The starting design was a helical minibinder of 79 residues that rested its second and third helices against translation initiation factor IF-3, from a bacterium of the candidate phyla.

Target sequence: MPQQRARINHQIRVPQVLLIDENGIRVGVIPTSEALRRAFSAELDLVEVAANLRPPVCKIMDFGKYQYEQAKSLSSQRKSQKSREEKEMRLGLKINNHDLQTKAKRVDLFISKGHKVQVTVVFRGREIAHKELGHEVMERFLRALTSPYRTDKSPLLQGKRLITIITPQ

Starting design: SREELARSLRELIGIVERLLVQLGEIGEEMLKLEAEEYLRRLRKALARVREEPEEKLRFFINNVRDIVEHAQRKVREAQ

Predicted structure:
């Protein structure tokens, strides 16, 4: 989505604006200079929220706070979209061959449908002392996959988890 | 980092202090009033630099930089 920055304060060069004050009250059409004085008296900004209207609609608010909240909202949208596209498959260190093959078939299905898959070997308790076994489990699992895939990174150990991300090829 | 944010805020305070003198000299009274408001907000932000969310401070700093650039253009045009 394009990042468009609203005009604020002196960047608003029209002679009149439709003002909404800091309490959300519609003041009406007033001179831009008066709207600016009101914003500064409130220690806030005059922000052009509807530039396409005539006169433009402006609102008194903290613009930095507004931008921060907008960035948080956009970041949440990106996280939600990523989660929908990316699947997770967890493996235990002591996974038997039957369970490994079952989980491999499920990952093959996810890959065939175009999903990225995060494969995680989870260490429990003192198992972290045997990091090499986690790598062996990961390699065994990846070799069991039959759908075309690629990995962009070597498996990464973070805390008690060995993680790799596989992508459909 | 908080240190980088504090450094940026101090830098902008100095720039705006200089701009206030220049805007007064060229008779830009509305821009001078706006710059005085930003100077006050900059000083408040510096005093609270460890308390405010970092990303909120970054948005504020960027907004002040944009307004400083505008004021600097006005000073150059008057010279």
């Amino acid at each position: 989505m394009p990042q468009q920055r609203a005009r604020i304060n002196h960047q608003i060069r029209v002679p009149q604006v439709l003002l909404i004050d800091e309490n959300g009250i519609r003041v009406g059409v007033i001179p831009t200079s008066e709207a600016l004085r009101r914003a500064f008296s409130a220690e806030l900004d005059l922000v052009e929220v509807a530039a396409n209207l005539r006169p433009p609609v402006c609102k008194i608010m903290d613009f930095g706070k507004y931008q921060y909240e907008q960035a948080k909202s956009l970041s949440s949208q990106r996280k939600s979209q990523k989660s929908r596209e990316e699947k997770e498959m967890r493996l235990g260190l002591k996974i038997n061959n039957h369970d490994l093959q079952t989980k491999a078939k499920r990952v093959d299905l996810f890959i065939s449908k175009g999903h990225k898959v995060q494969v995680t070997v989870v260490f429990r308790g003192r198992e972290i002392a045997h990091k090499e076994l986690g790598h062996e489990v990961m390699e065994r699992f990846l070799r069991a996959l039959t759908s075309p895939y690629r990995t962009d990174k070597s498996p990464l150990l973070q805390g008690k988890r060995l993680i790799t991300i596989i992508t459909p090829q | 980092s908080r240190e980088e944010l504090a450094r940026s805020l101090r830098e902008l305070i100095g720039i705006v202090e200089r701009l206030l003198v220049q805007l007064g000299e060229i008779g830009e009274e509305m821009l001078k009033l706006e710059a005085e408001e930003y100077l006050r907000r900059l000083r408040k932000a510096l005093a609270r630099v460890r308390e405010e969310p970092e990303e909120k401070l970054r948005f504020f700093i960027n907004n002040v930089r944009d307004i400083v650039e505008h004021a600097q253009r006005k000073v150059r045009e008057a010279q």

All structures and binding outcomes described here were predicted by computer, and none was measured at the bench.

On the binder's second helix, M30 lay against target L36, and E34 touched target N9, H10 and F40. Binder E37, R40 and K44 gathered around target E43, while Y38 and R41 engaged target D45. Binder P53, in a loop, joined E55, K56 and F59 of the third helix around target Y68. Farther along, binder N63 hydrogen-bonded to target Q67, D66 paired with target R5, and I67 and H70 met target H10. Each variant was made from the best design so far, called the reference, and judged against it. Every replacement was in the binder.

The first variant carried K56Y, at a third-helix lysine that had touched only target Y68. By the model, it was far more likely to bind. The tyrosine kept that contact, spread over target D62, G64 and K65, and hydrogen-bonded to D62. Its broad ring and polar tip probably suited a patch that offered both a surface to cover and a carboxylate to bond with. This variant became the reference.

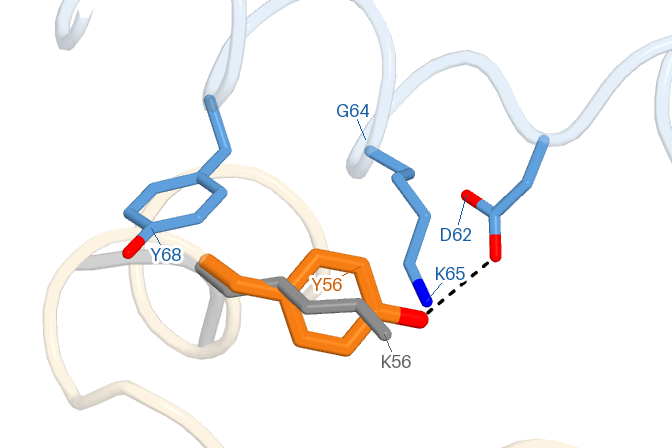
K56Y near target D62, G64, K65 and Y68, with the old side chain gray, the new one orange and target residues blue. These views use one predicted model apiece and draw its polar contacts as dashes; the text goes by what most predictions agree on, which may be fewer bonds.

L33F and Y38E came together on the second helix, where L33 had leaned on target F40 and Y38 had hydrogen-bonded to target D45. The model rated the pair far less likely to bind and could not place the binder reliably. A glutamate beside D45 may have been repelled, or the phenylalanine may have crowded F40, but the two effects could not be separated.

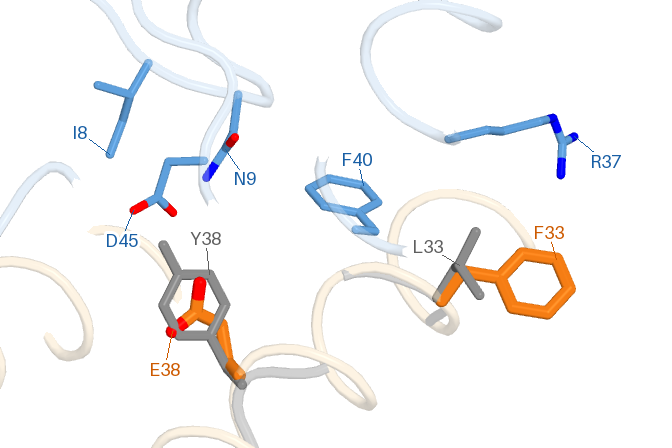
L33F and Y38E laid onto the reference pose, with target I8, N9, R37, F40 and D45.

N63L replaced a third-helix asparagine that touched target F63 and hydrogen-bonded to target Q67. Binding became far less likely in the prediction. Leucine lay against target I8 and F63, but its side chain could form no hydrogen bond, and binder Y56 and I67 lost some packing. The new hydrophobic contact apparently did not make up for the missing amide.

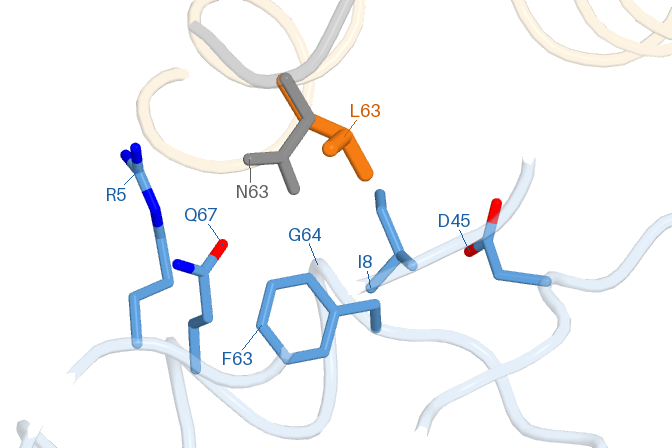
N63L among target R5, I8, D45, F63, G64 and Q67.

The next variant combined R41E and F59A. Binder R41 had formed salt bridges with target D45 and D62 and contacted E43 and L44, while binder F59 had covered target Q67, Y68 and A71. This design was computed to be far less likely to bind, and no trustworthy complex emerged. Reversing a charge among acidic residues and removing an aromatic ring were both plausible causes.

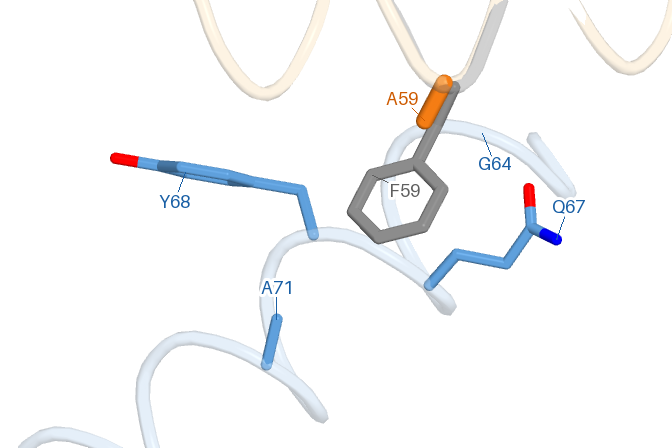
F59A laid onto the reference pose, beside target G64, Q67, Y68 and A71.

F59I changed only that phenylalanine, the ring over target Q67, Y68 and A71. The modelled chance of binding stayed about the same, and the reference was kept. Isoleucine still touched target Q67 and Y68, and reached G64 in place of A71. A branched hydrophobic side chain seemed able to stand in for the ring, despite a few shifted contacts elsewhere.

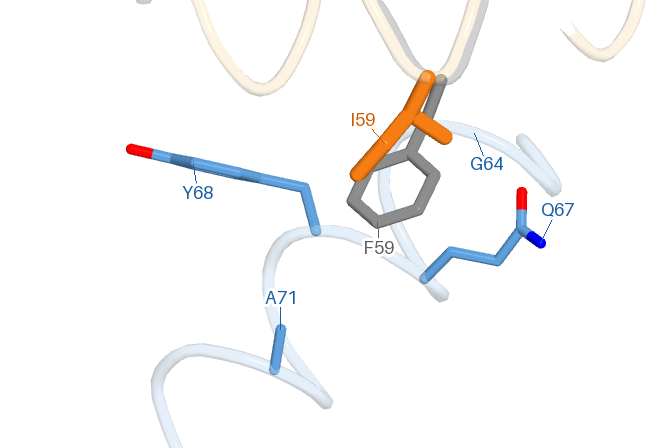
F59I with target G64, Q67, Y68 and A71.

E37I was paired with N63W. Binder E37 had rested on target F40, close to the like charge of target E43, and N63 had held its hydrogen bond to target Q67. According to the model, the variant was far less likely to bind. The isoleucine touched target F40 and E43, while the tryptophan met target I8 and F63 without bonding to Q67. The resemblance to N63L pointed toward position 63, although the isoleucine's share remained unknown.

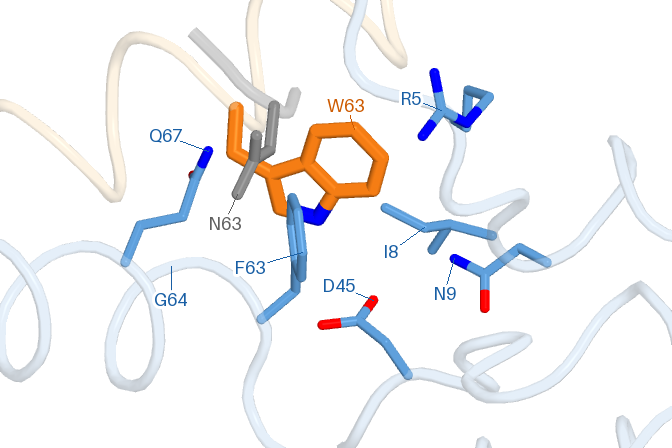
N63W surrounded by target R5, I8, N9, D45, F63, G64 and Q67.

Y38W put a larger ring in place of the tyrosine that hydrogen-bonded to target D45. The predicted likelihood of binding fell sharply. With no dependable placement of the binder, there were no new contacts to inspect. Tryptophan has a different shape and lacks the hydroxyl, so aromatic character alone was presumably not enough here.

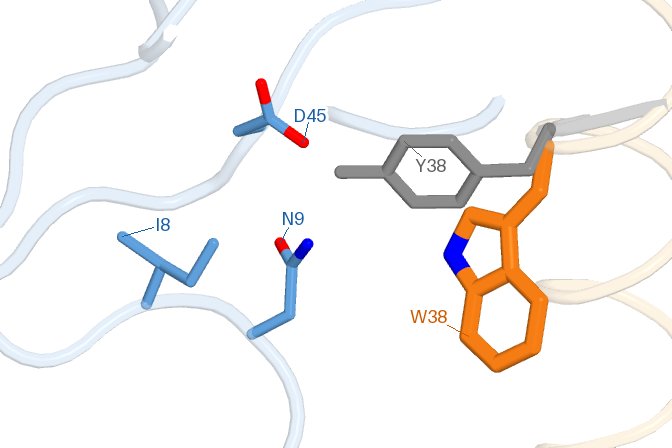
Y38W laid onto the reference pose, near target I8, N9 and D45.

F59Y added a hydroxyl to the ring lying on target Q67, Y68 and A71. The model found this variant about as likely to bind as the reference, and it was not carried forward. Tyrosine touched the same residues, which suggested that the hydroxyl had little to add. Elsewhere, binder R40 lost its salt bridge to target E43, and I67 left target H10.

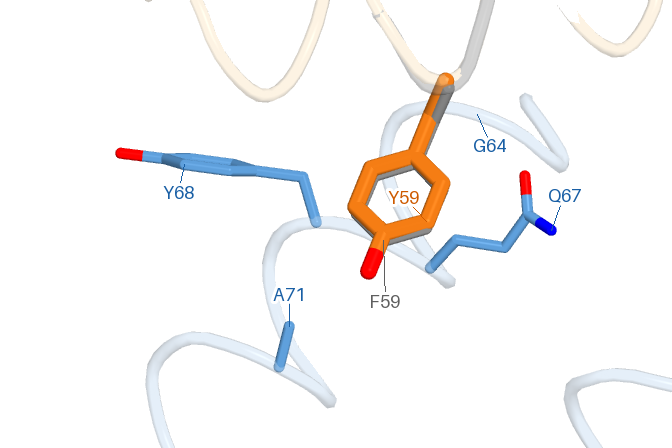
F59Y alongside target G64, Q67, Y68 and A71.

In R40Y, the replaced residue was the second-helix arginine paired with target E43. The variant came out far less likely to bind, and the model settled on no reliable arrangement. Losing a positive charge near an acidic patch may have contributed. However, the same salt bridge had vanished at no evident cost with F59Y, so that contact alone did not explain the result.

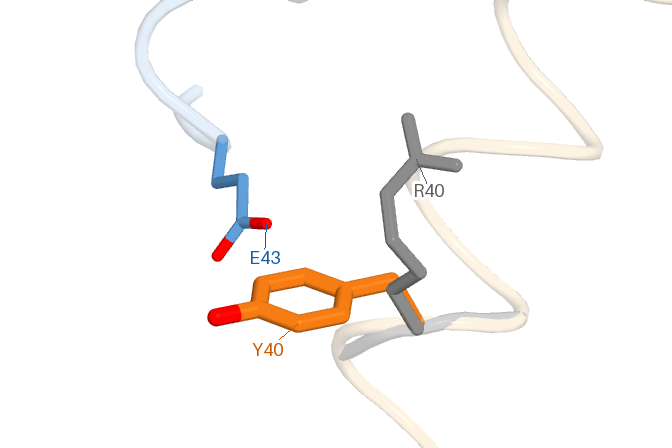
R40Y laid onto the reference pose, next to target E43.

E37R reversed the charge of the glutamate that sat on target F40 near target E43. This made binding more likely, by the model. The arginine lay along target F40, S41 and E43 and hydrogen-bonded to the S41 backbone, while binder R41 gained a bond to the backbone of target L44. Relief of charge repulsion, together with these backbone bonds, was the likely reason. The reference now carried K56Y and E37R.

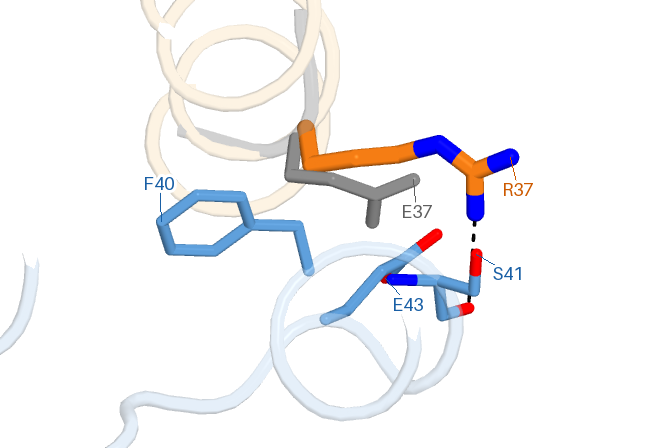
E37R with target F40, S41 and E43, the earlier binder laid onto the new pose.

R37L and K44T replaced that new arginine, with its bond to target S41, and a lysine that formed a salt bridge with target E43. The resulting design was predicted to be less likely to bind. Leucine kept contact with target F40 and E43 but made no backbone bond, and threonine found no lasting partner. Removing two positive charges beside an acidic surface may have mattered, though neither replacement was tested alone.

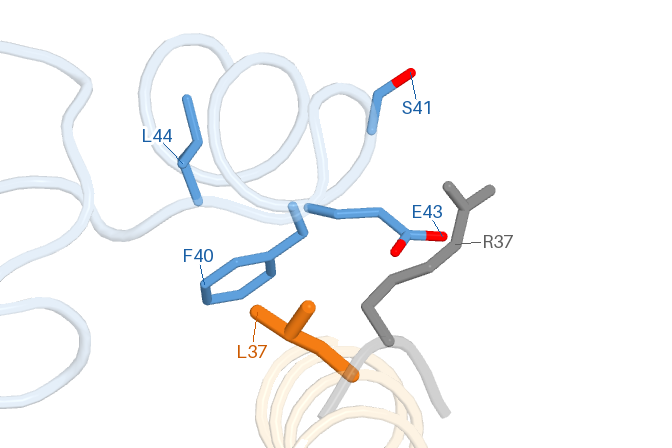
R37L beside target F40, S41, E43 and L44.

N63Q lengthened by one carbon an asparagine that, in this reference, hydrogen-bonded to target R5 and Q67 and touched target F63. The model judged binding far less likely. Glutamine touched target I8 and F63 and bonded to D45 instead of the former partners, and binder R41 lost its bond to target L44. Keeping the amide was therefore insufficient, and its exact reach probably mattered too.

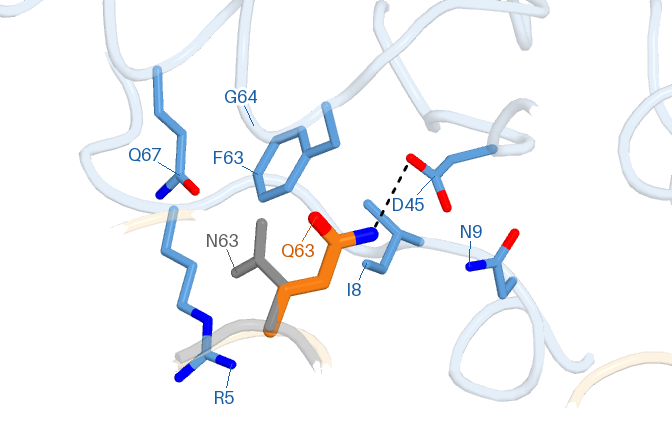
N63Q amid target R5, I8, N9, D45, F63, G64 and Q67.

E34I altered a second-helix glutamate that hydrogen-bonded to target N9 and lay against target F40. In the model, this variant was less likely to bind. Isoleucine retained only the F40 contact, and binder M30 and L33 both lost their packing against that ring. The site seemed to prefer a side chain that could also bond to the polar loop around target N9.

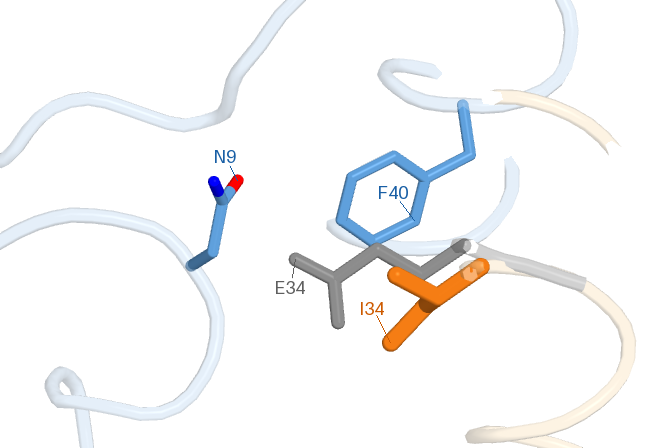
E34I with target N9 and F40.

Y38Q exchanged the tyrosine bonded to target D45 for a flexible amide. The computed chance of binding dropped steeply. Glutamine only grazed target N9 and D45, and the new contacts that binder R37 made with target L44 and D45 did not compensate. Together with Y38W, this suggested that the position needed a polar group held at the distance and angle that tyrosine provides.

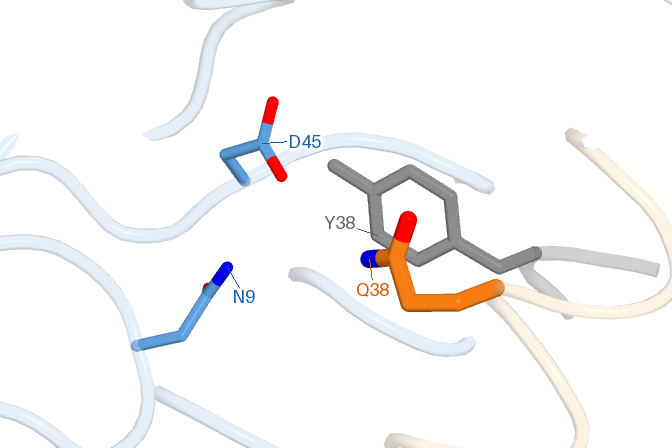
Y38Q near target N9 and D45.

R37N and I67F changed both contact helices at once. Binder R37 had lain along target F40, S41 and E43, whereas I67 had only brushed target N9. Together they made the design more likely to bind, by the model. Asparagine stayed on target F40 and hydrogen-bonded to the backbone of target L44. Phenylalanine settled against target H10, which also gained a contact from binder L31 and hydrogen bonds from binder E34 as that residue gave up its bond to target N9. A closer fit around H10 may have helped, but neither replacement could be credited alone. Both entered the reference.

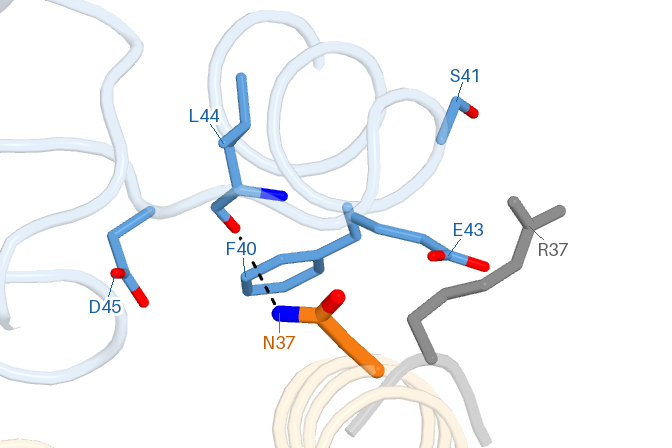
R37N beside target F40, S41, E43, L44 and D45.

Y56R replaced the tyrosine that hydrogen-bonded to target D62 and also covered target G64, K65 and Y68. The predicted likelihood of binding was essentially unchanged, so the reference kept its tyrosine. Arginine formed a salt bridge with target D62 and lay against K65 and Y68. Both side chains thus spanned from Y68 to D62, as the original lysine had not, which suggested that reach counted for more than an aromatic ring.

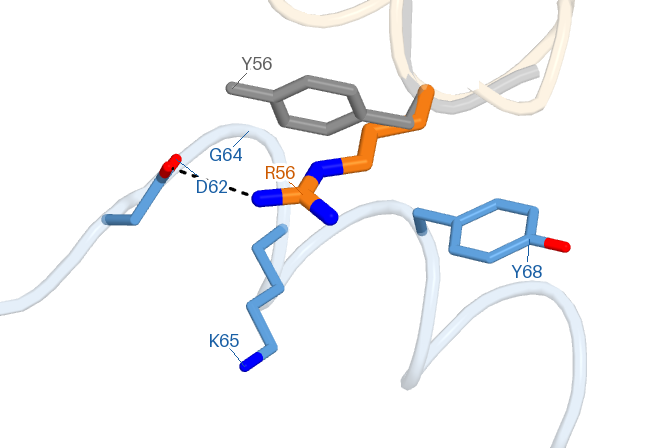
Y56R with target D62, G64, K65 and Y68.

The best design overall differed from the start by E37N, K56Y and I67F. By the model it was far more likely to bind than the starting design, and its interface was predicted with confidence.

Final design: SREELARSLRELIGIVERLLVQLGEIGEEMLKLEAENYLRRLRKALARVREEPEEYLRFFINNVRDFVEHAQRKVREAQ

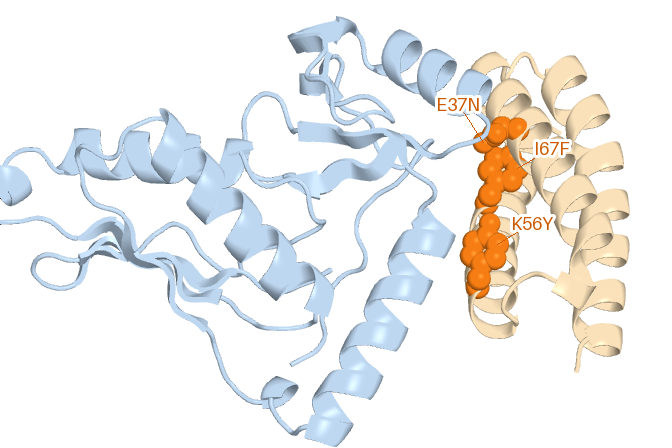
The whole final complex, with the target pale blue, the binder pale orange and the side chains from E37N, K56Y and I67F as orange spheres.

The predictions favored a binder with a precisely fitted polar center. Binder position 38 called for tyrosine, within reach of target N9 and D45, and position 63 for asparagine, bonded to target R5 and Q67. Binder R40, R41 and K44 supplied positive charge opposite target E43, D45 and D62, although only R40 was tested alone. At binder position 37, the favored designs had arginine or asparagine, each able to lie on target F40 and bond to the nearby backbone. At position 34, glutamate was preferred to isoleucine.

Toward the edges, the predictions allowed more freedom. Binder position 56 did best with a side chain that reached target D62, either tyrosine or arginine, and position 59 accepted phenylalanine, tyrosine or isoleucine against target Y68. Phenylalanine at binder position 67, against target H10, belonged to the best combination. The changes to avoid, by the model, were adding negative charge or removing positive charge opposite the acidic patch, trading central hydrogen bonds for hydrophobic bulk, and altering binder Y38 or N63, even to close chemical relatives.